Q: The target is a DUF4337 domain-containing protein from Pseudomonadota, possibly just one domain of it: MSEAFEVPSPHEKHIEHTTEHAHARGDSFASRIAVMTALMATLGAMLSYQAGSTESEAAMDKNNAAIIKTEAANQWNYYQAKSSRQNLAELATHIPGVDAAHYKGEIERYKSQKEDVRQQAEKLEATSREWDEKSEQALHQHHRWAQAMTAIQIAISLAAITLLTRKEWLKRMAYTAAGVAVVLGSLAWLHI

The starting design is a 64-residue minibinder: DEDPNSPEAVRNRTTARGLIALHRKILKLLKKKLKETGDGEERAAIRKVIAAIIATIARLAQFL

Folding the sequences together gives this model.
Amino acid sequence: MSEAFEVPSPHEKHIEHTTEHAHARGDSFASRIAVMTALMATLGAMLSYQAGSTESEAAMDKNNAAIIKTEAANQWNYYQAKSSRQNLAELATHIPGVDAAHYKGEIERYKSQKEDVRQQAEKLEATSREWDEKSEQALHQHHRWAQAMTAIQIAISLAAITLLTRKEWLKRMAYTAAGVAVVLGSLAWLHI
Amino acid sequence: DEDPNSPEAVRNRTTARGLIALHRKILKLLKKKLKETGDGEERAAIRKVIAAIIATIARLAQFL
């Protein structure tokens, strides 16, 4: 069975449009769906931007944490170098004929320098953890924005299917999915 | 989080691929309906929905 049973007459083509009710009723429904779909697509673009922005922020904050953690590791290596020199100076005080007072001074100097390096390393580790926390906060927001984006994409597909099938229940499902997307986007905006 | 092979990242890419496939199928049906529709105003409405579907596919492809 072919589905091309309504062949339009060539001469009734009109440039002018015969804005008839059969097609005018279809136009009103189709036009409303088209407007809502355009609004949903605009919202989807805004949600996609927010989801990408928070993902980029999370990645940048994580990179900062990693850079600072590497600097902390460098300070711990420096601490180990100072500890080795302190140990050598302590060993040197036991050599007969050595200026023991000089090496005792060296030991105290290395102890003080080592303590300064340790404090700097621990400060860098704390700063790295602050950046990790910022990254996790941005990632939580990203997940919320991504959830809103998924909902609006489902709403857009339901709206297109509603246009193809003209079923009222599908239209209500599309509006429900868009409402869910707005709620999720509002939660993301409020940092919830 | 930035692990491209984490369970979350794999799930997100799989979801995006599924949604792209769904939207591509819908796009094909919309193009067929456009060919079958002669009324200028309804054709304009269908084209607007097609544009929205294409834009949605483009956004989903960014997750791959």

Where do they meet?

A: The binder lays two helices against a mostly helical site. Its first helix runs past target Q153, S157, I161 and L164, while its second stretches from target D27 and R166 toward G44 and M149. All structures here, and all gains, losses and ties, are computed estimates rather than measurements. Each round is compared with the best design so far.

Q: Would H23S + F63S hurt how this binder sticks to the target?

A: Yes, it's predicted to hurt. Binder H23, in the first helix, hydrogen-bonds to the backbone of target Q153 and rests against S157. Binder F63, in the second, covers target M149. Serines probably cannot reach as far, but the variant has no reliable modelled position, and neither substitution can be blamed alone. The starting design stays.

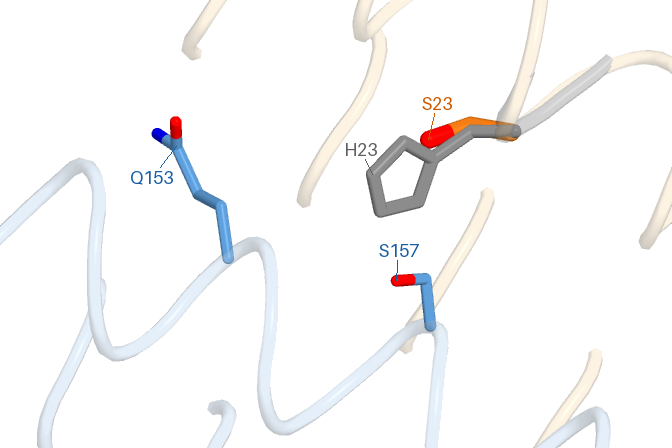
H23S overlaid on the earlier pose near target Q153 and S157, with the old side chain gray, the new one orange and target residues blue. Here and below, any dashes link polar atoms that lie close in one sampled model; the description keeps to bonds found in a majority of the models.

Q: Is binding preserved in the E8K + E42V variant?

A: No, predicted binding is reduced, so both are dropped. Binder E8, in the first helix, only grazes target H143. Binder E42, in the second, forms a salt bridge with target R166, though it also lies near the negative D27. Valine cannot make that bridge, which may contribute, but the variant's placement is uncertain and E8K could matter too.

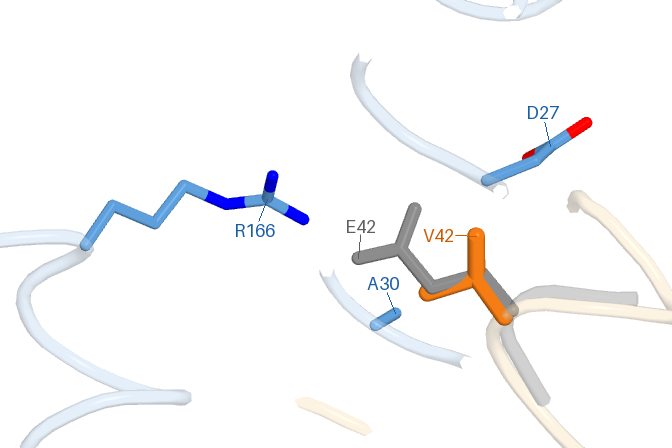
E42V beside target D27, A30 and R166.

Q: Any binding benefit from L29F + L30V?

A: None. The pair is a large predicted liability and is set aside. Both first-helix leucines lean on target L164. A bulky ring beside a shorter side chain less suited to helices may spoil that fit, although no dependable pose shows how.

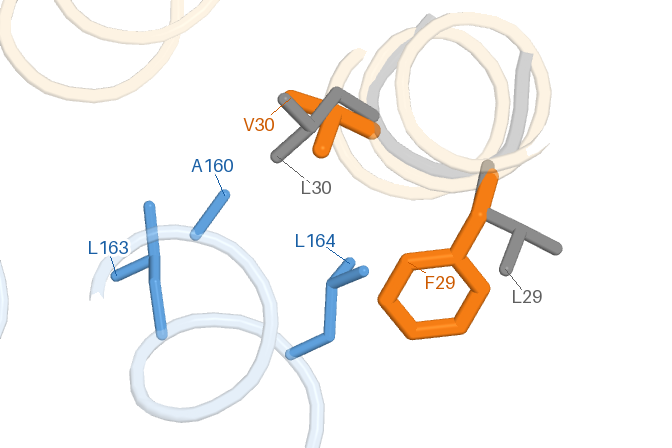
L29F + L30V overlaid on the earlier pose near target A160, L163 and L164.

Q: Does R59N weaken the interaction?

A: No, the modelled interaction tightens greatly, making this the best design so far. Late in the binder's second helix, arginine lies against target G44, whereas asparagine meets S48. Elsewhere, binder E8 settles against target H143, and binder L19 and H23 against target Q153, while binder I53 loses its contact with target A160. A short, neutral side chain may let the whole binder seat better beside these small residues.

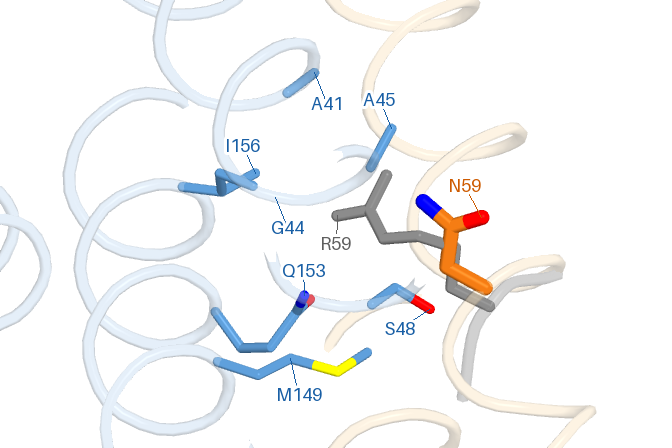
R59N among target G44, S48, M149 and Q153.

Q: Would E2L + N12E hurt binding?

A: No, it should help, actually, and both carry forward. In the binder's opening loop, E2 hardly reaches target A59, but leucine nestles among A58, A59, K62 and L139, whose hydrocarbon surfaces plausibly suit it. In the first helix, binder N12 hydrogen-bonds to target H142, and glutamate reaches H143 as well. Either substitution, or both, could account for the gain.

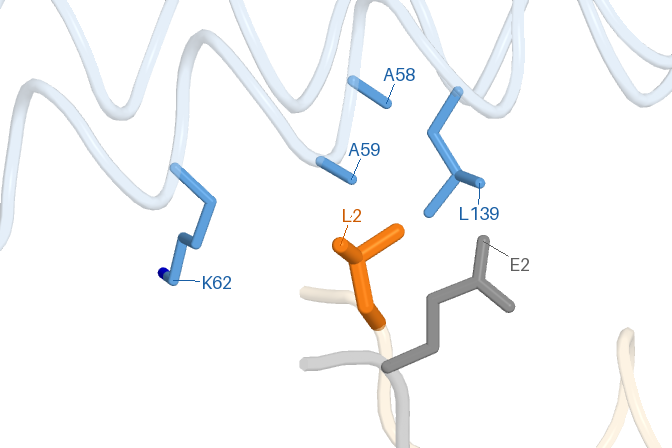
E2L near target A58, A59, K62 and L139, with the old binder overlaid on the new pose.

Q: Does binding hold up with L30F + A52F?

A: No, it's predicted to fall sharply, and neither is kept. Binder L30 touches target L164, while A52, in the binder's second helix, sits at the edge of contact with target T37 and A41. Aromatic rings may be too large for one or both spaces, but this is inference, since the variant cannot be placed with confidence.

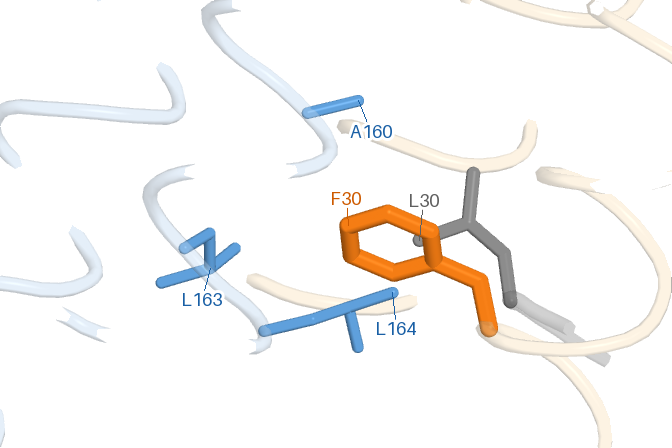
L30F beside target A160, L163 and L164.

Q: Is anything gained from E12M + L30M?

A: No benefit and no harm are predicted. At binder position 12, methionine trades hydrogen bonds with target H142 and H143 for packing against H142 and M149. At position 30, it extends the contact from target L164 to A160 and L163. Added packing may offset the lost polar bonds. The pair is not adopted.

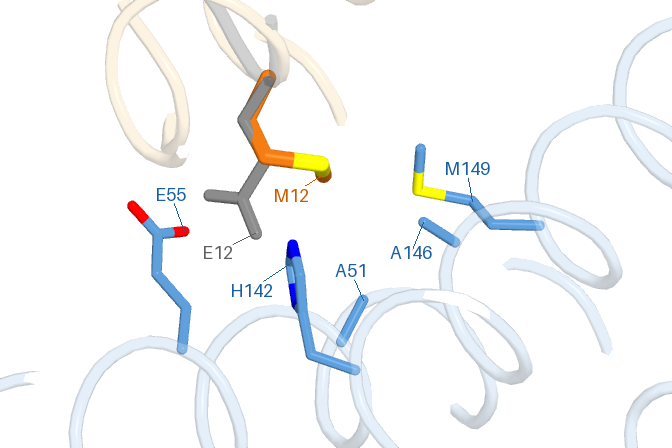
E12M near target H142, A146 and M149, with the old binder overlaid on the new pose.

Q: Does E8I + Q62I weaken the interaction?

A: No, the computed interaction is essentially unaffected. Isoleucine at binder position 8 lies against target H143, as glutamate does. Near the end of the second helix, Q62I replaces a hydrogen bond to target S48 with nonpolar contact. Binder H23 and T56 also lose hydrogen bonds to target Q153, while binder L19 gains contact there, perhaps in compensation. Neither substitution is retained.

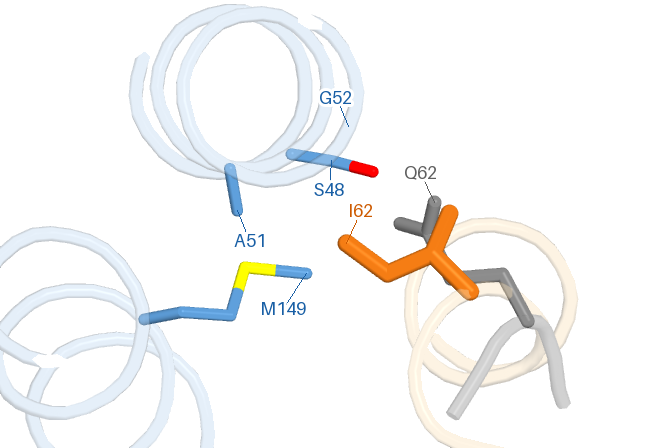
Q62I among target S48, A51, G52 and M149.

Q: Would I26L + I53M hurt the binder's grip?

A: No, the prediction shows no real effect, so both isoleucines stay. Leucine at first-helix position 26 keeps the contacts with target S157 and I161. At second-helix position 53, isoleucine skims target I156 and A160, and methionine meets A160 more fully. Both substitutions preserve hydrophobic character, which may be why this patch accepts them.

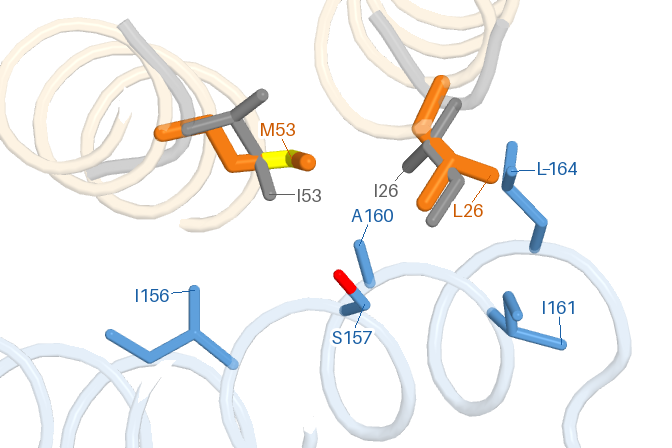
I26L + I53M beside target I156, S157, A160 and I161.

Q: Is binding preserved with D1S + T56G?

A: Preserved and improved, by prediction, so this becomes the best design so far. Binder D1 has a backbone hydrogen bond to target E136, whereas serine only brushes E136 and L139. Binder T56, in the second helix, touches and hydrogen-bonds to target Q153, which glycine scarcely reaches.

Those losses don't explain a gain, but nearby changes might. Binder H23 exchanges its bond to the backbone of target Q153 for hydrogen bonds to the Q153 and S157 side chains, and binder L19 meets target I154. Glycine usually costs helix stability, yet here it may make room around Q153. Its share cannot be separated from that of D1S.

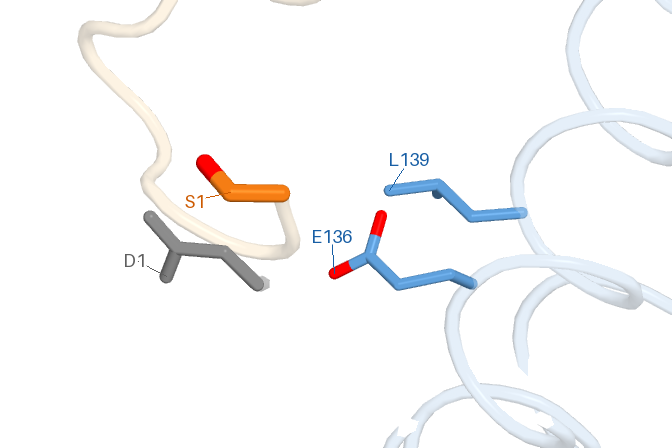
D1S beside target E136 and L139.

Q: Any binding benefit from D3N + K48V?

A: Neither benefit nor harm is expected, and the design stays as it is. Binder position 3, in the opening loop, makes no lasting target contact with either side chain. In the second helix, valine rests on target A34 just as lysine does, suggesting that this contact needs no charge.

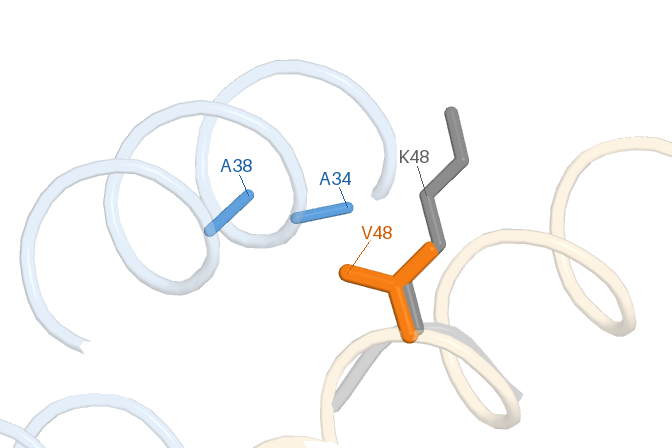
K48V beside target A34 and A38.

Q: Does L30M + E41D loosen the interaction?

A: No, it's predicted to be about the same. Methionine maintains binder L30's contact with target L164. Early in the second helix, the shorter aspartate gives up binder E41's packing against target D27 but leaves a negative charge nearby. The hydrogen bond from binder D39 to target H23 also disappears, at no evident net cost. Neither substitution carries forward.

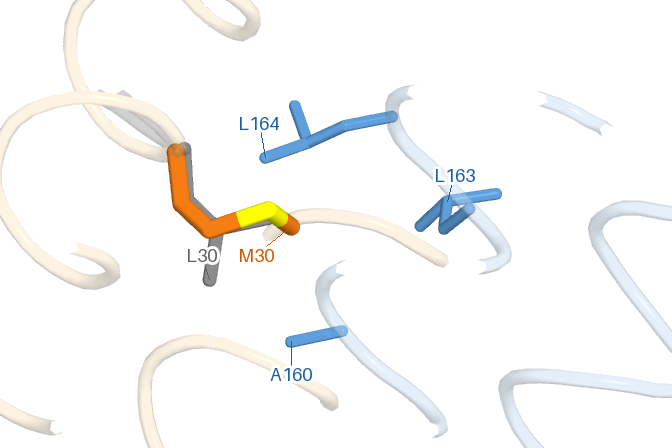
L30M near target A160, L163 and L164.

Q: Would G56L hurt how the binder sticks?

A: Yes, it's predicted to hurt badly, so glycine stays. Leucine presses against target Q153 and I156, where glycine makes almost no contact. However, binder H23 loses its hydrogen bond to target Q153, and binder E12 and L19 lose contact with target A146 and I154, respectively. Bulk here probably props the first helix away from the target, consistent with the design bearing glycine outranking the one with threonine.

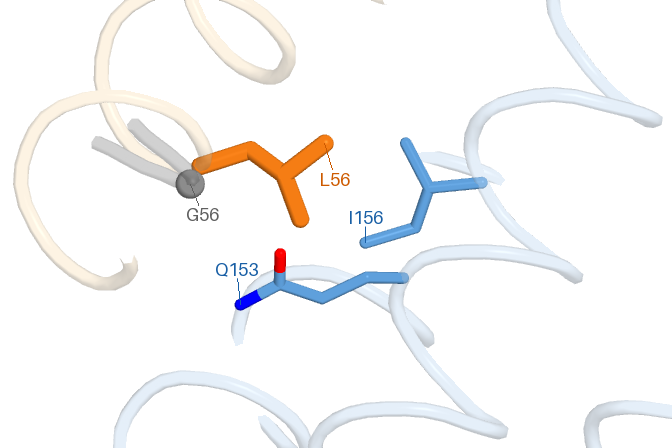
G56L beside target Q153 and I156.

Q: Is binding preserved in the A45L variant?

A: Yes, essentially preserved in the prediction. Binder A45, in the second helix, touches target A30, and leucine spreads to S31 and A34 too. Meanwhile, binder K48 loses its packing with target A34, and binder E41 with target D27. Contact seems merely redistributed, and alanine is kept.

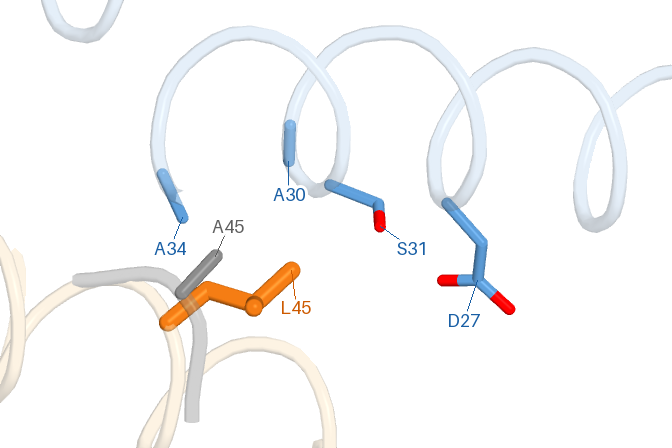
A45L among target D27, A30, S31 and A34.

Q: Does E41K bring any benefit?

A: No predicted benefit, and no harm. Lysine removes the like-charge pairing between binder E41 and target D27 and still lies against D27, but no salt bridge appears. That repulsion seems to cost little, so glutamate remains.

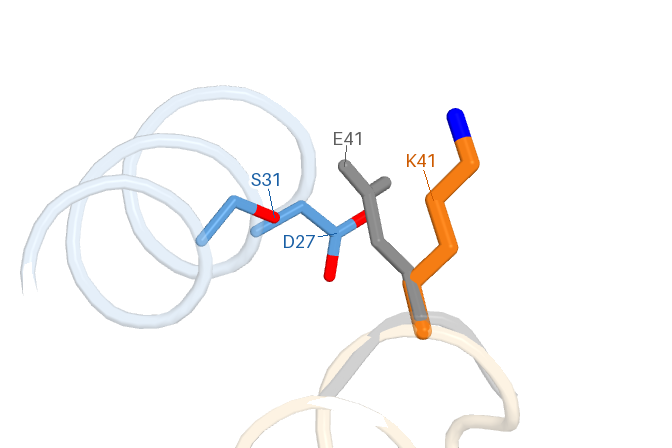
E41K beside target D27 and S31.

Q: Does E41I + A45L weaken the interaction?

A: No, modelled binding is essentially unchanged, and the pair is left out. Isoleucine at binder position 41 removes the charge near target D27 but finds no stable contact. Leucine again spans target A30, S31 and A34 as binder K48 loses A34, apparently another even trade.

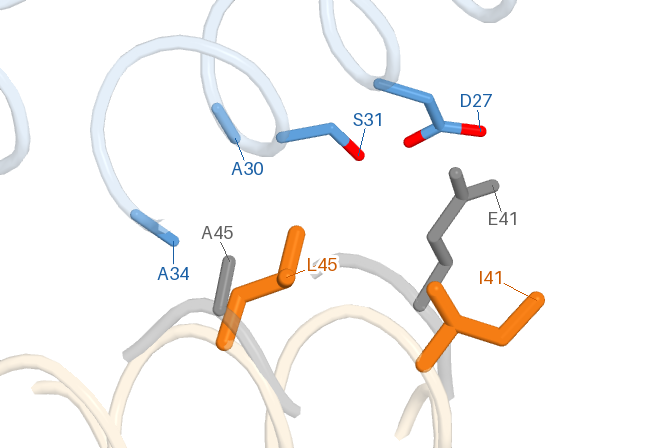
E41I + A45L near target D27, A30, S31 and A34.

Q: Would T14E + R24E hurt binding?

A: No, likely no real effect is the prediction. Neither first-helix position holds a steady contact with the target before or after, which probably explains why the added negative charge is tolerated. The best design so far is unchanged.

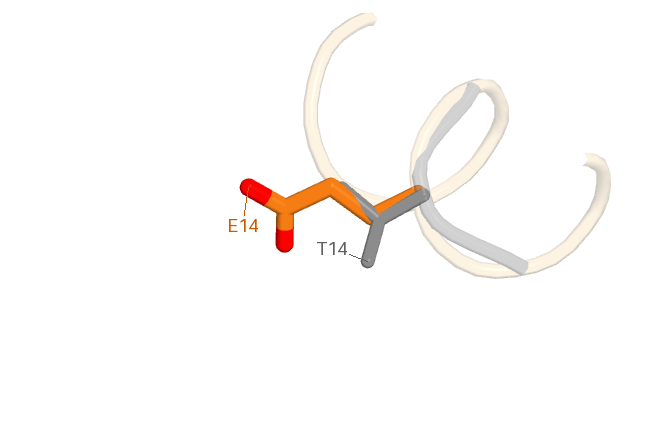
T14E, with no target residue close enough to be drawn.

Q: Which design ranks highest overall?

A: The one carrying D1S + E2L + N12E + T56G + R59N, which is predicted to bind far better than the start and has a confidently modelled interface. Its sequence is: SLDPNSPEAVRERTTARGLIALHRKILKLLKKKLKETGDGEERAAIRKVIAAIIAGIANLAQFL

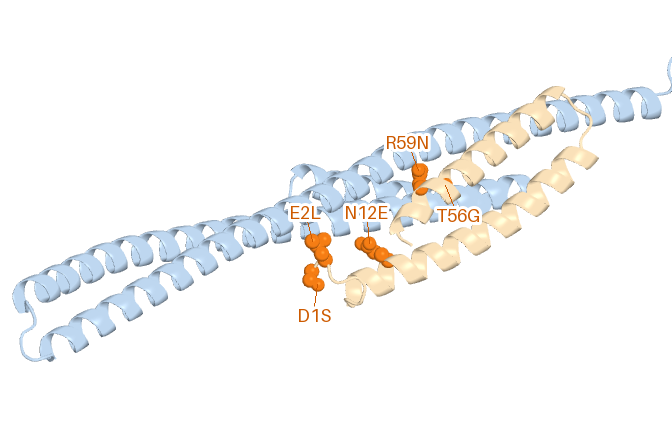
The whole final complex, with the target pale blue, the binder pale orange and side chains that differ from the start as orange spheres.

Q: What does this target want from a binder?

A: The predictions favor a close fit around target S48 and Q153. Single substitutions give the clearest evidence: compact, neutral asparagine is far better than arginine at binder position 59, and glycine far better than leucine at 56. In the best design, binder H23 hydrogen-bonds to target Q153 and S157, binder E12 to target H142 and H143, and binder N59 and Q62 to target S48, though variants with nonpolar residues at 12 or 62 hold level.

They also favor hydrophobic contact along the site: binder L2 against target A58, A59 and K62, binder F63 against target M149 and its neighbors, and binder L29 and L30 against target L164, with methionine tolerated at 30. An acid at binder position 42, facing target R166, looks worth keeping. These preferences come from paired substitutions and are less certain.

Above all, the predictions argue against bulk at binder position 56. They also disfavor the tested pairs that put phenylalanine at 29, 30 or 52, or shrink 23 and 63 to serine. Changing the charge at binder position 41 or enlarging 45 brings no expected gain, so a new contact is best judged together with whatever it displaces.